Replacements in a minibinder against a PTS EIIA type-2 domain

The target is a PTS EIIA type-2 domain-containing protein from candidate phyla bacteria, possibly just one domain of it: MLMYIKDFLSKKAIEPKLKARTKEEVLEELTSLLEKTGKLRDKKEFLKVIEEREELGSTGIGYNVAIPHARSSGIKSLVGAIGISKKGIDFDALDKEPVHLFFILGAPKDAAGNYLKALATVSRFLRHRKYHQSLLEAETLENILEIVQKEAI

The starting design is a 71-residue, three-helix minibinder: MSRRSRRESRRLRREFRRALRPLMRPAERYLPEEDREEIRELFRDLFRRRNPRSRAALINFLRQQAADLRR

Here is the predicted structure of the unmutated complex.
């Protein structure tokens, strides 16, 4: 069964212009986006788990993309948020390039299968040259939402 | 392509396969084979389209996912 970005990305969790300038700040800002979805049980707990996960190794997977992610008891159900930094952020990416496109992903601990599927789906979406370029050029939430809806077609 | 570059390419392909396999093992419990094959192909495609440094980054990412799924 195919999974699409729109299946776990809420309109409330889209930020076309992140304010963060540092790795720590962007993790906080992305977690605040997730909070808007109503799917966090405990924002502080989830932020702690994301930070701990990131310390094991950067989720900046190259190509100006990072996918901060964690499974946590602080999450009710599989949920994502997308944030764009026009200027780029030093995220300790292993290719040593700044990150412009962020997709944070959270899931409950018992959702391992769907979590892995969502992670692969996000990786494909953000790597696709057309969607990657369109996201970097987007100025509004509505622009980003249109791109996400096209992925489902 | 130099002899050293070919050796590094073979090493990275081997490491990628070794990082991906344990990730798919937990997925057998939760996902049908069709979905598992789709996930494998997505990560293979990501690997093929990257330079060696970005390939190393992807390998490390996959290793971390496999470790997370075991916890």
């Amino acid at each position: 069964m195919l999974m699409y970005i729109k299946d776990f990305l809420s309109k409330k969790a889209i930020e076309p212009k992140l304010k963060a300038r540092t790795k720590e700040e962007v993790l906080e800002e992305l977690t605040s986006l997730l909070e808007k979805t109503g799917k966090l049980r405990d924002k502080k707990e989830f932020l702690k788990v994301i930070e701990e996960r990131e310390e094991l190794g950067s989720t900046g997977i190259g190509y100006n993309v990072a996918i901060p992610h964690a499974r946590s008891s602080g999450i009710k159900s599989l949920v994502g948020a997308i944030g764009i930094s026009k200027k780029g952020i030093d995220f300790d990416a292993l290719d040593k390039e700044p990150v412009h496109l962020f997709f944070i992903l959270g899931a409950p601990k018992d959702a391992a299968g769907n979590y892995l599927k969502a992670l692969a789906t996000v990786s494909r979406f953000l790597r696709h040259r057309k969607y990657h370029q369109s996201l970097l050029e987007a100025e509004t939430l509505e622009n980003i939402l249109e791109i996400v809806q096209k992925e489902a077609i | 392509m130099s002899r050293r570059s070919r050796r590094e390419s073979r090493r990275l392909r081997r490491e990628f396969r070794r990082a991906l396999r344990p990730l798919m093992r937990p997925a057998e419990r939760y996902l049908p084979e069709e979905d598992r094959e789709e996930i494998r192909e997505l990560f293979r495609d990501l690997f093929r389209r990257r330079n060696p440094r970005s390939r190393a980054a992807l390998i490390n990412f996959l290793r971390q996912q496999a470790a997370d799924l075991r916890r």

The target surface in question includes a helix carrying Arg53 and Leu56, the loop after it, a strand around His69, a loop around Leu94, and a helical stretch from Ala112 to Arg127. All structures and binding effects here are computed, and none is measured.

The first variant is L42E/N60V/L69W, in binder helices 2 and 3. The starting design has no reliable placement on the target, so the old residues' contacts are unknown. Against the target, the variant shows a predicted loss in affinity. Its placement is also uncertain, and the effects of the new charge, branching and bulk cannot be separated.

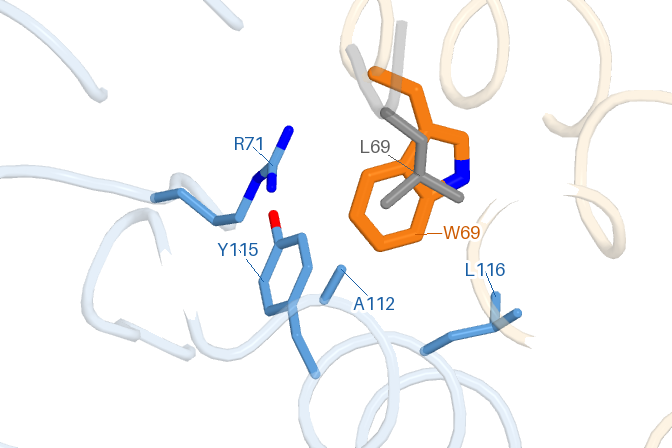
L69W, with the old side chain gray, the new one orange, and target Arg71, Ala112, Tyr115 and Leu116 blue. The close-ups each come from a single predicted structure, whose polar contacts are dashed; the text counts only contacts that most of the models share.

Back on the starting design, F43I trades an aromatic ring in helix 2 for a smaller, branched side chain. For predicted binding, it is harmful. The ring may help packing, but there are no dependable contacts to check.

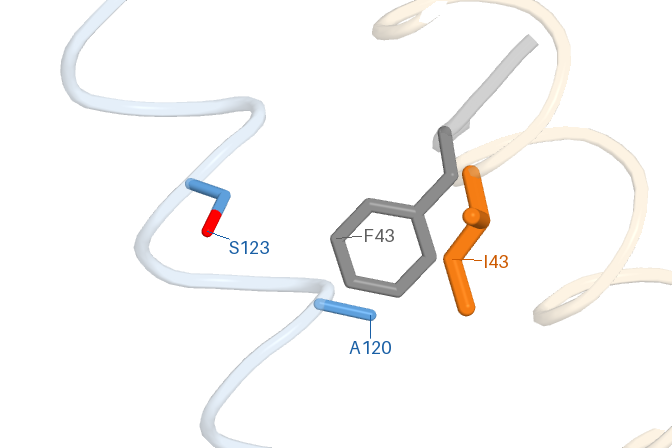
F43I with target Ala120 and Ser123.

Y30S removes a ring from helix 1. It leaves the modelled complex about as stable as before, still without a defined binding mode, and is not kept.

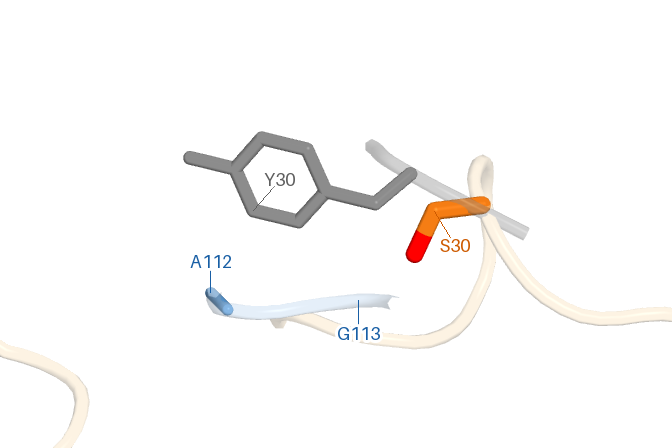
Y30S with target Ala112 and Gly113.

R53K exchanges one positive side chain for another in binder helix 3. Computed affinity is essentially unchanged and the docking stays uncertain, so arginine remains.

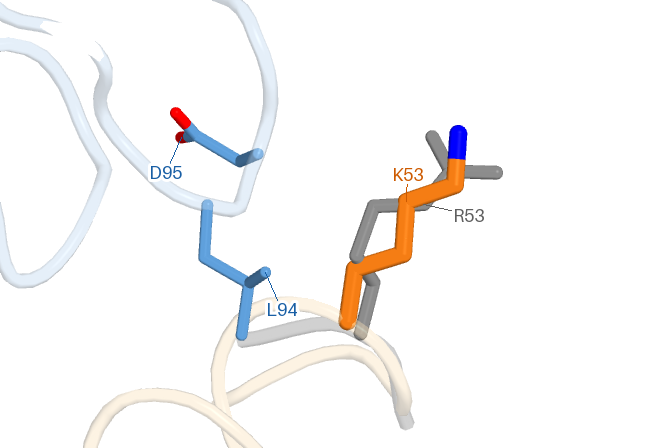
Binder R53K with target Leu94 and Asp95.

F43L/A56D/D68N shrinks the helix 2 phenylalanine, while adding one acid to helix 3 and neutralizing another. The combination is predicted to harm binding. Losing the ring may matter, as with F43I, but it is not isolated here and no trustworthy interface emerges.

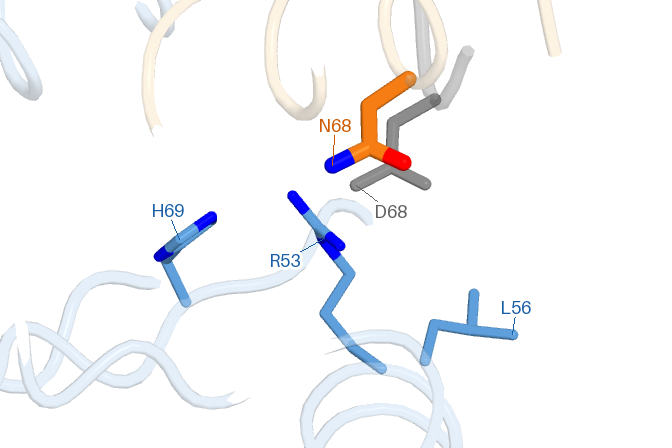
D68N with target Arg53, Leu56 and His69.

N60Y, again on the starting design, puts an aromatic ring in place of a helix 3 amide. The expected stability of the complex stays about the same, its geometry is unresolved, and the replacement is dropped.

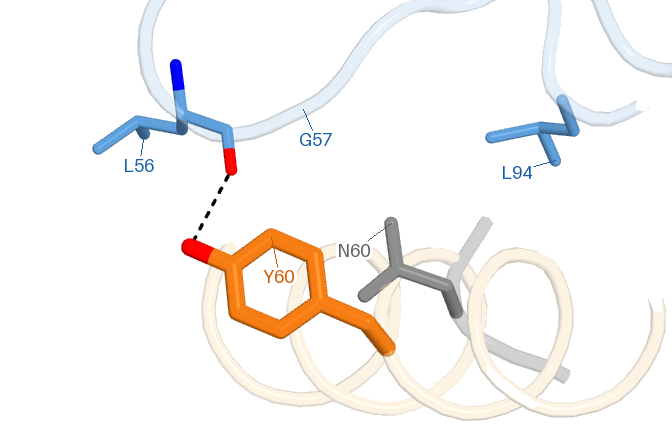
N60Y with target Leu56, Gly57 and Leu94.

F43Q/L46I makes one helix 2 position polar and changes the branching of another. The result is a loss in predicted affinity. Contacts cannot explain it, though isoleucine, leucine and glutamine at 43 all appear in poorer variants, which suggests phenylalanine is useful there.

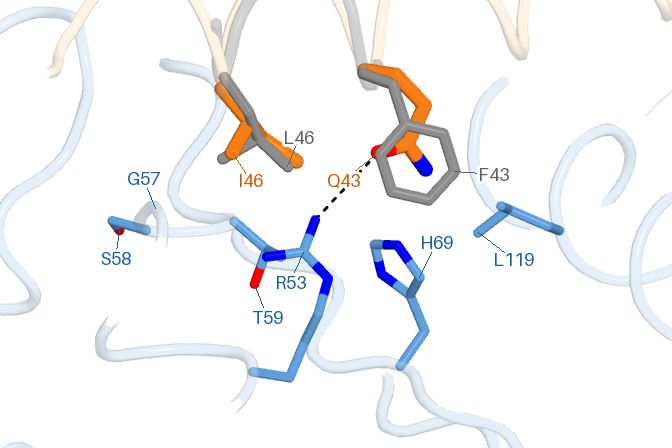
F43Q/L46I, with the old binder laid onto the new pose, near target Arg53, Thr59, His69 and Leu119.

L31F/Q64H/L69W adds rings to the loop after helix 1 and to helix 3. For modelled binding, it is harmful, and the placement remains doubtful. Both variants containing Trp69 fare worse, but each has other replacements. The starting sequence is still the best design so far.

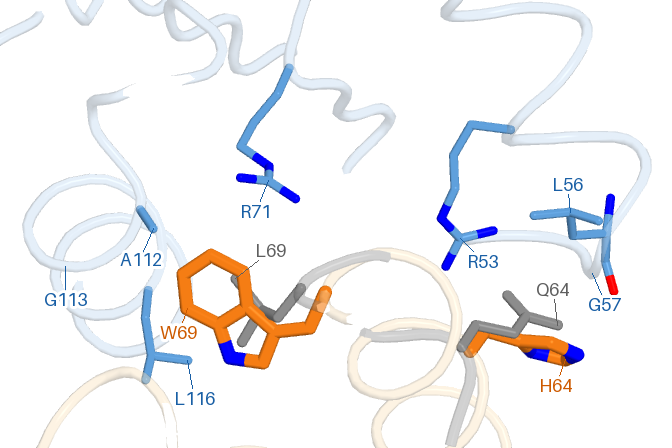
Q64H/L69W with target Arg53, Leu56, Arg71, Ala112 and Leu116.

L42V/R50S shortens a helix 2 leucine and swaps an arginine in the following loop for serine. It greatly stabilizes the predicted complex, and both replacements carry forward. The binder now has a well-defined position, with Val42 against target Ala120 and Arg124, and Ser50 hydrogen bonding to target Arg127. Valine may let the helices approach more closely, while serine plausibly turns repulsion between arginines into a polar contact. Either or both could be responsible.

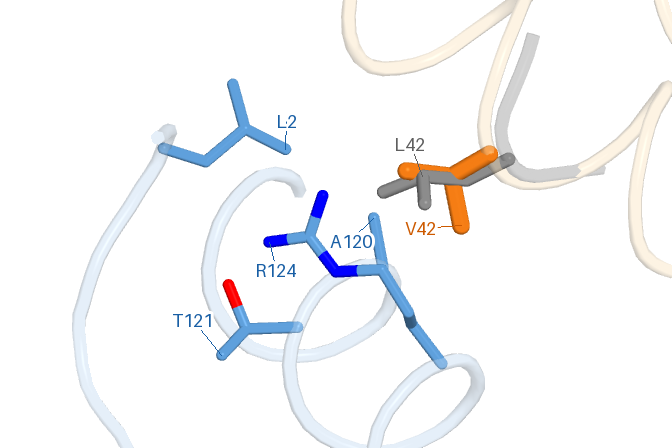
L42V with target Leu2, Ala120, Thr121 and Arg124.

Q64G removes a helix 3 side chain that rests against target Arg53 and hydrogen bonds to the backbone of target Leu56. This variant gains predicted affinity and becomes the best design so far. Gly64 only grazes those residues, but target Arg53 now meets binder Asp68 and hydrogen bonds to the backbone of binder Phe61. Binder Arg53 also forms a salt bridge with target Glu97. In exchange, binder Asp68 loses its backbone hydrogen bond to target Arg71, and binder Leu69 leaves target Ala112. Glycine usually costs helix stability, so the likely benefit is room for the helix to settle differently.

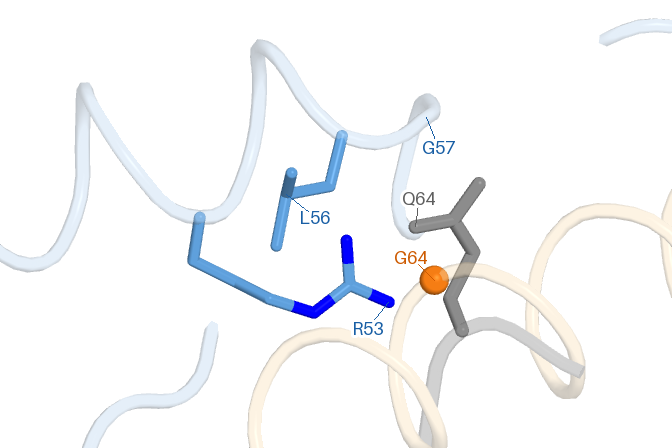
Q64G with target Arg53, Leu56 and Gly57.

L46I/R53A/N60Y alters three interface residues. Binder Leu46 touches target Ser123 and Arg127, binder Arg53 bonds to target Glu97 and the Asp95 backbone, and binder Asn60 lies against target Leu94. For predicted binding, the set is inconsequential and is not kept. Ile46 has the same partners, Ala53 still touches Asp95 but loses both polar bonds, and Tyr60 adds target Gly57. The effects may be small or may cancel.

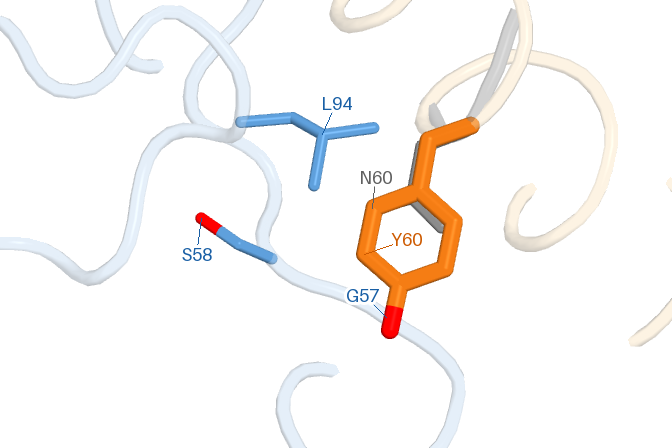
N60Y with target Gly57, Ser58 and Leu94.

E38D shortens a helix 2 glutamate that hydrogen bonds to the backbones of target Met1 and Leu2 and pairs with target Arg124. It leaves computed stability about the same, so Glu38 stays. Aspartate keeps the Met1 bond but loses the Leu2 bond and the salt bridge. A new hydrogen bond from binder Asp35 to the Met1 backbone may compensate.

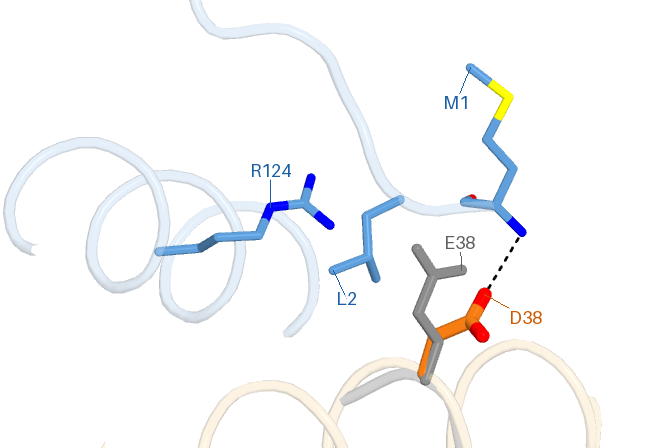
E38D with target Met1, Leu2 and Arg124.

L46I/S54A/Q65L revisits the leucine beside target Ser123 and Arg127 and changes two helix 3 residues. Ser54 touches target Tyr63 and hydrogen bonds to target Asp95, while Gln65 meets target Leu119. The variant brings a gain in predicted affinity, and all three replacements carry forward. Each keeps its packing partners, although the Asp95 bond disappears. So do the salt bridge to target Glu97 and the contact of binder Arg71 with target Leu56. Leucine probably suits nonpolar Leu119 better than an amide does, and alanine favors helix formation, but neither is tested alone.

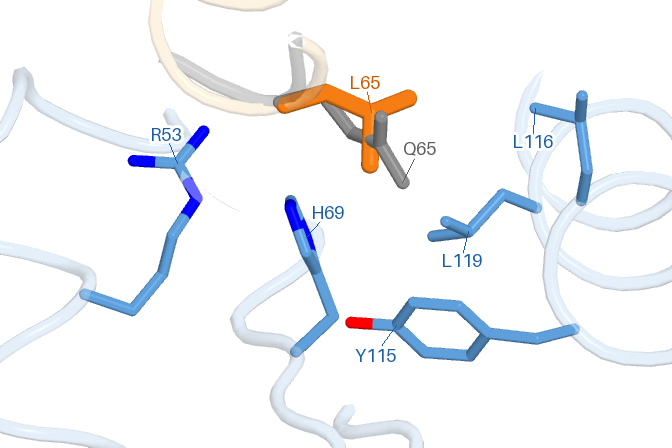
Q65L with target Arg53, His69, Tyr115, Leu116 and Leu119.

F61Y adds a hydroxyl to a helix 3 ring nestled among target Thr59, Ile61, Ile67 and His69. It makes little difference to modelled binding and is not adopted. Tyrosine retains those contacts and the backbone hydrogen bond to target Arg53, suggesting that the shared ring is what counts. Elsewhere, binder Leu31 loses touch with target Leu116.

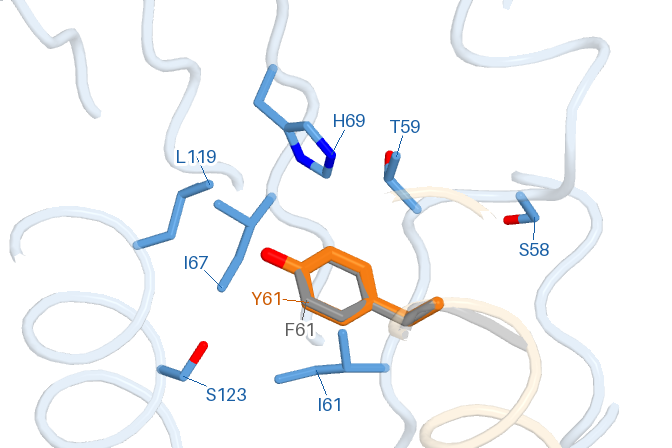
F61Y with target Thr59, Ile61, Ile67 and His69.

Y30I/S50V replaces the tyrosine lying over target Ala112 and Gly113 and the serine bonded to target Arg127. It destabilizes the predicted complex and is discarded. Ile30 keeps the same neighbors, while Val50 touches target Tyr63 and loses the hydrogen bond. Packing also lapses between binder Leu31 and target Leu116, and between binder Asp35 and target Lys117. The missing serine hydroxyl is a plausible cause, though the change at 30 could contribute.

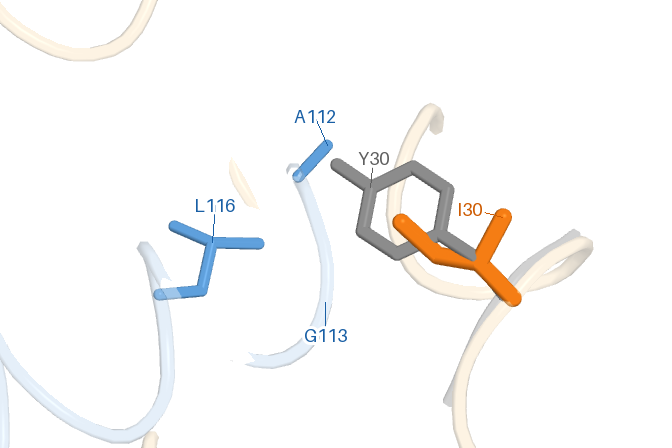
Y30I with target Ala112, Gly113 and Leu116.

L31F/F61I changes the loop leucine touching target Gly113, Leu116 and Lys117, along with the ring beside target Ile67 and His69. Computed affinity falls, so neither is kept. Phe31 loses Leu116, and binder Ile61 loses His69 and the backbone bond to target Arg53. Binder Asn60 also parts from target Ser58 and Leu94. New contacts elsewhere, including binder Leu65 with target Tyr115, apparently fail to compensate. Isoleucine may fill the ring's space poorly, but Phe31 could share the blame.

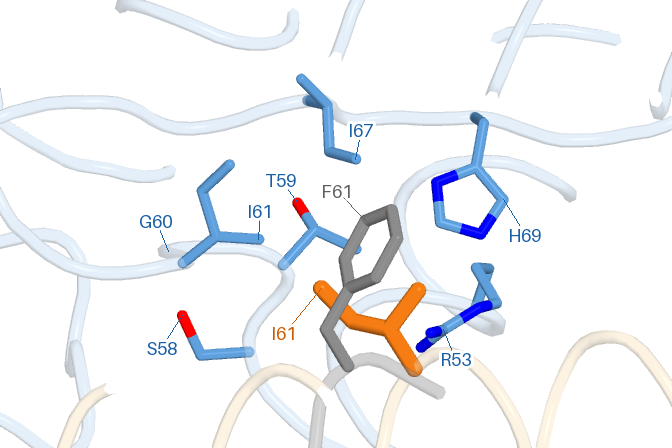
F61I with target Arg53, Thr59, Ile61, Ile67 and His69.

I46Q puts an amide at the helix 2 position facing target Ser123 and Arg127. For predicted binding, it is about neutral, and isoleucine stays. Glutamine preserves the packing and hydrogen bonds to both the side chain and backbone of Ser123. Those bonds may only repay the cost of taking the amide out of water.

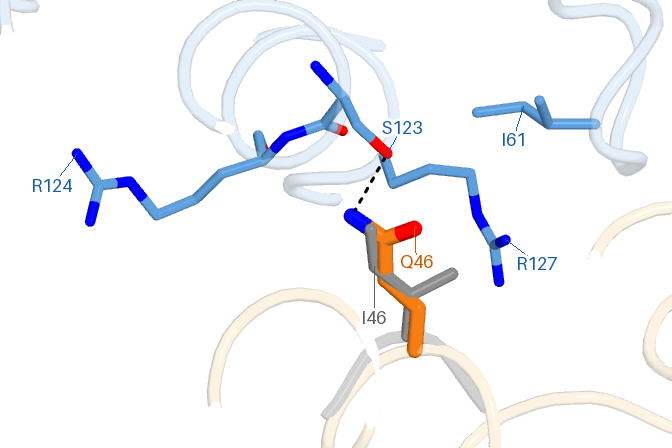
I46Q with target Ile61, Ser123, Arg124 and Arg127.

The best design overall is L42V/L46I/R50S/S54A/Q64G/Q65L, with a confidently modelled interface and far better predicted binding than the start: MSRRSRRESRRLRREFRRALRPLMRPAERYLPEEDREEIREVFRDIFRRSNPRARAALINFLRGLAADLRR

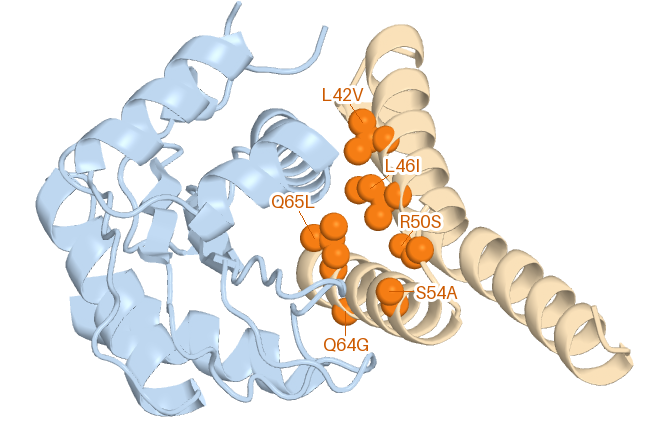
The final complex, with the target pale blue, the binder pale orange, and side chains that differ from the start as orange spheres.

For this target, the predictions favor a largely nonpolar face against its Ala112 to Arg127 stretch. Binder Leu23, Tyr30, Leu31, Ile39 and Phe43 supply much of it, alongside a compact Val42 and a hydrophobic Leu65, both of which arrive in combined replacements. Binder Asp35 and Glu38 pair with target Lys117 and Arg124, and a small hydrogen-bonding residue at 50 appears to suit target Arg127. In helix 3, the favored pattern is alanine at 54, phenylalanine or tyrosine at 61, and glycine at 64, where the binder passes target Arg53 and Leu56. Position 46 accepts isoleucine or glutamine, and 38 accepts either acid.

The predictions argue against replacing binder Phe43. More tentatively, because the evidence comes from combinations, they disfavor arginine or valine at 50, losing the ring at 61, and adding bulky rings at 31 or 69. Extra hydrogen bonds alone do not ensure better predicted binding, and a close steric fit seems to matter more.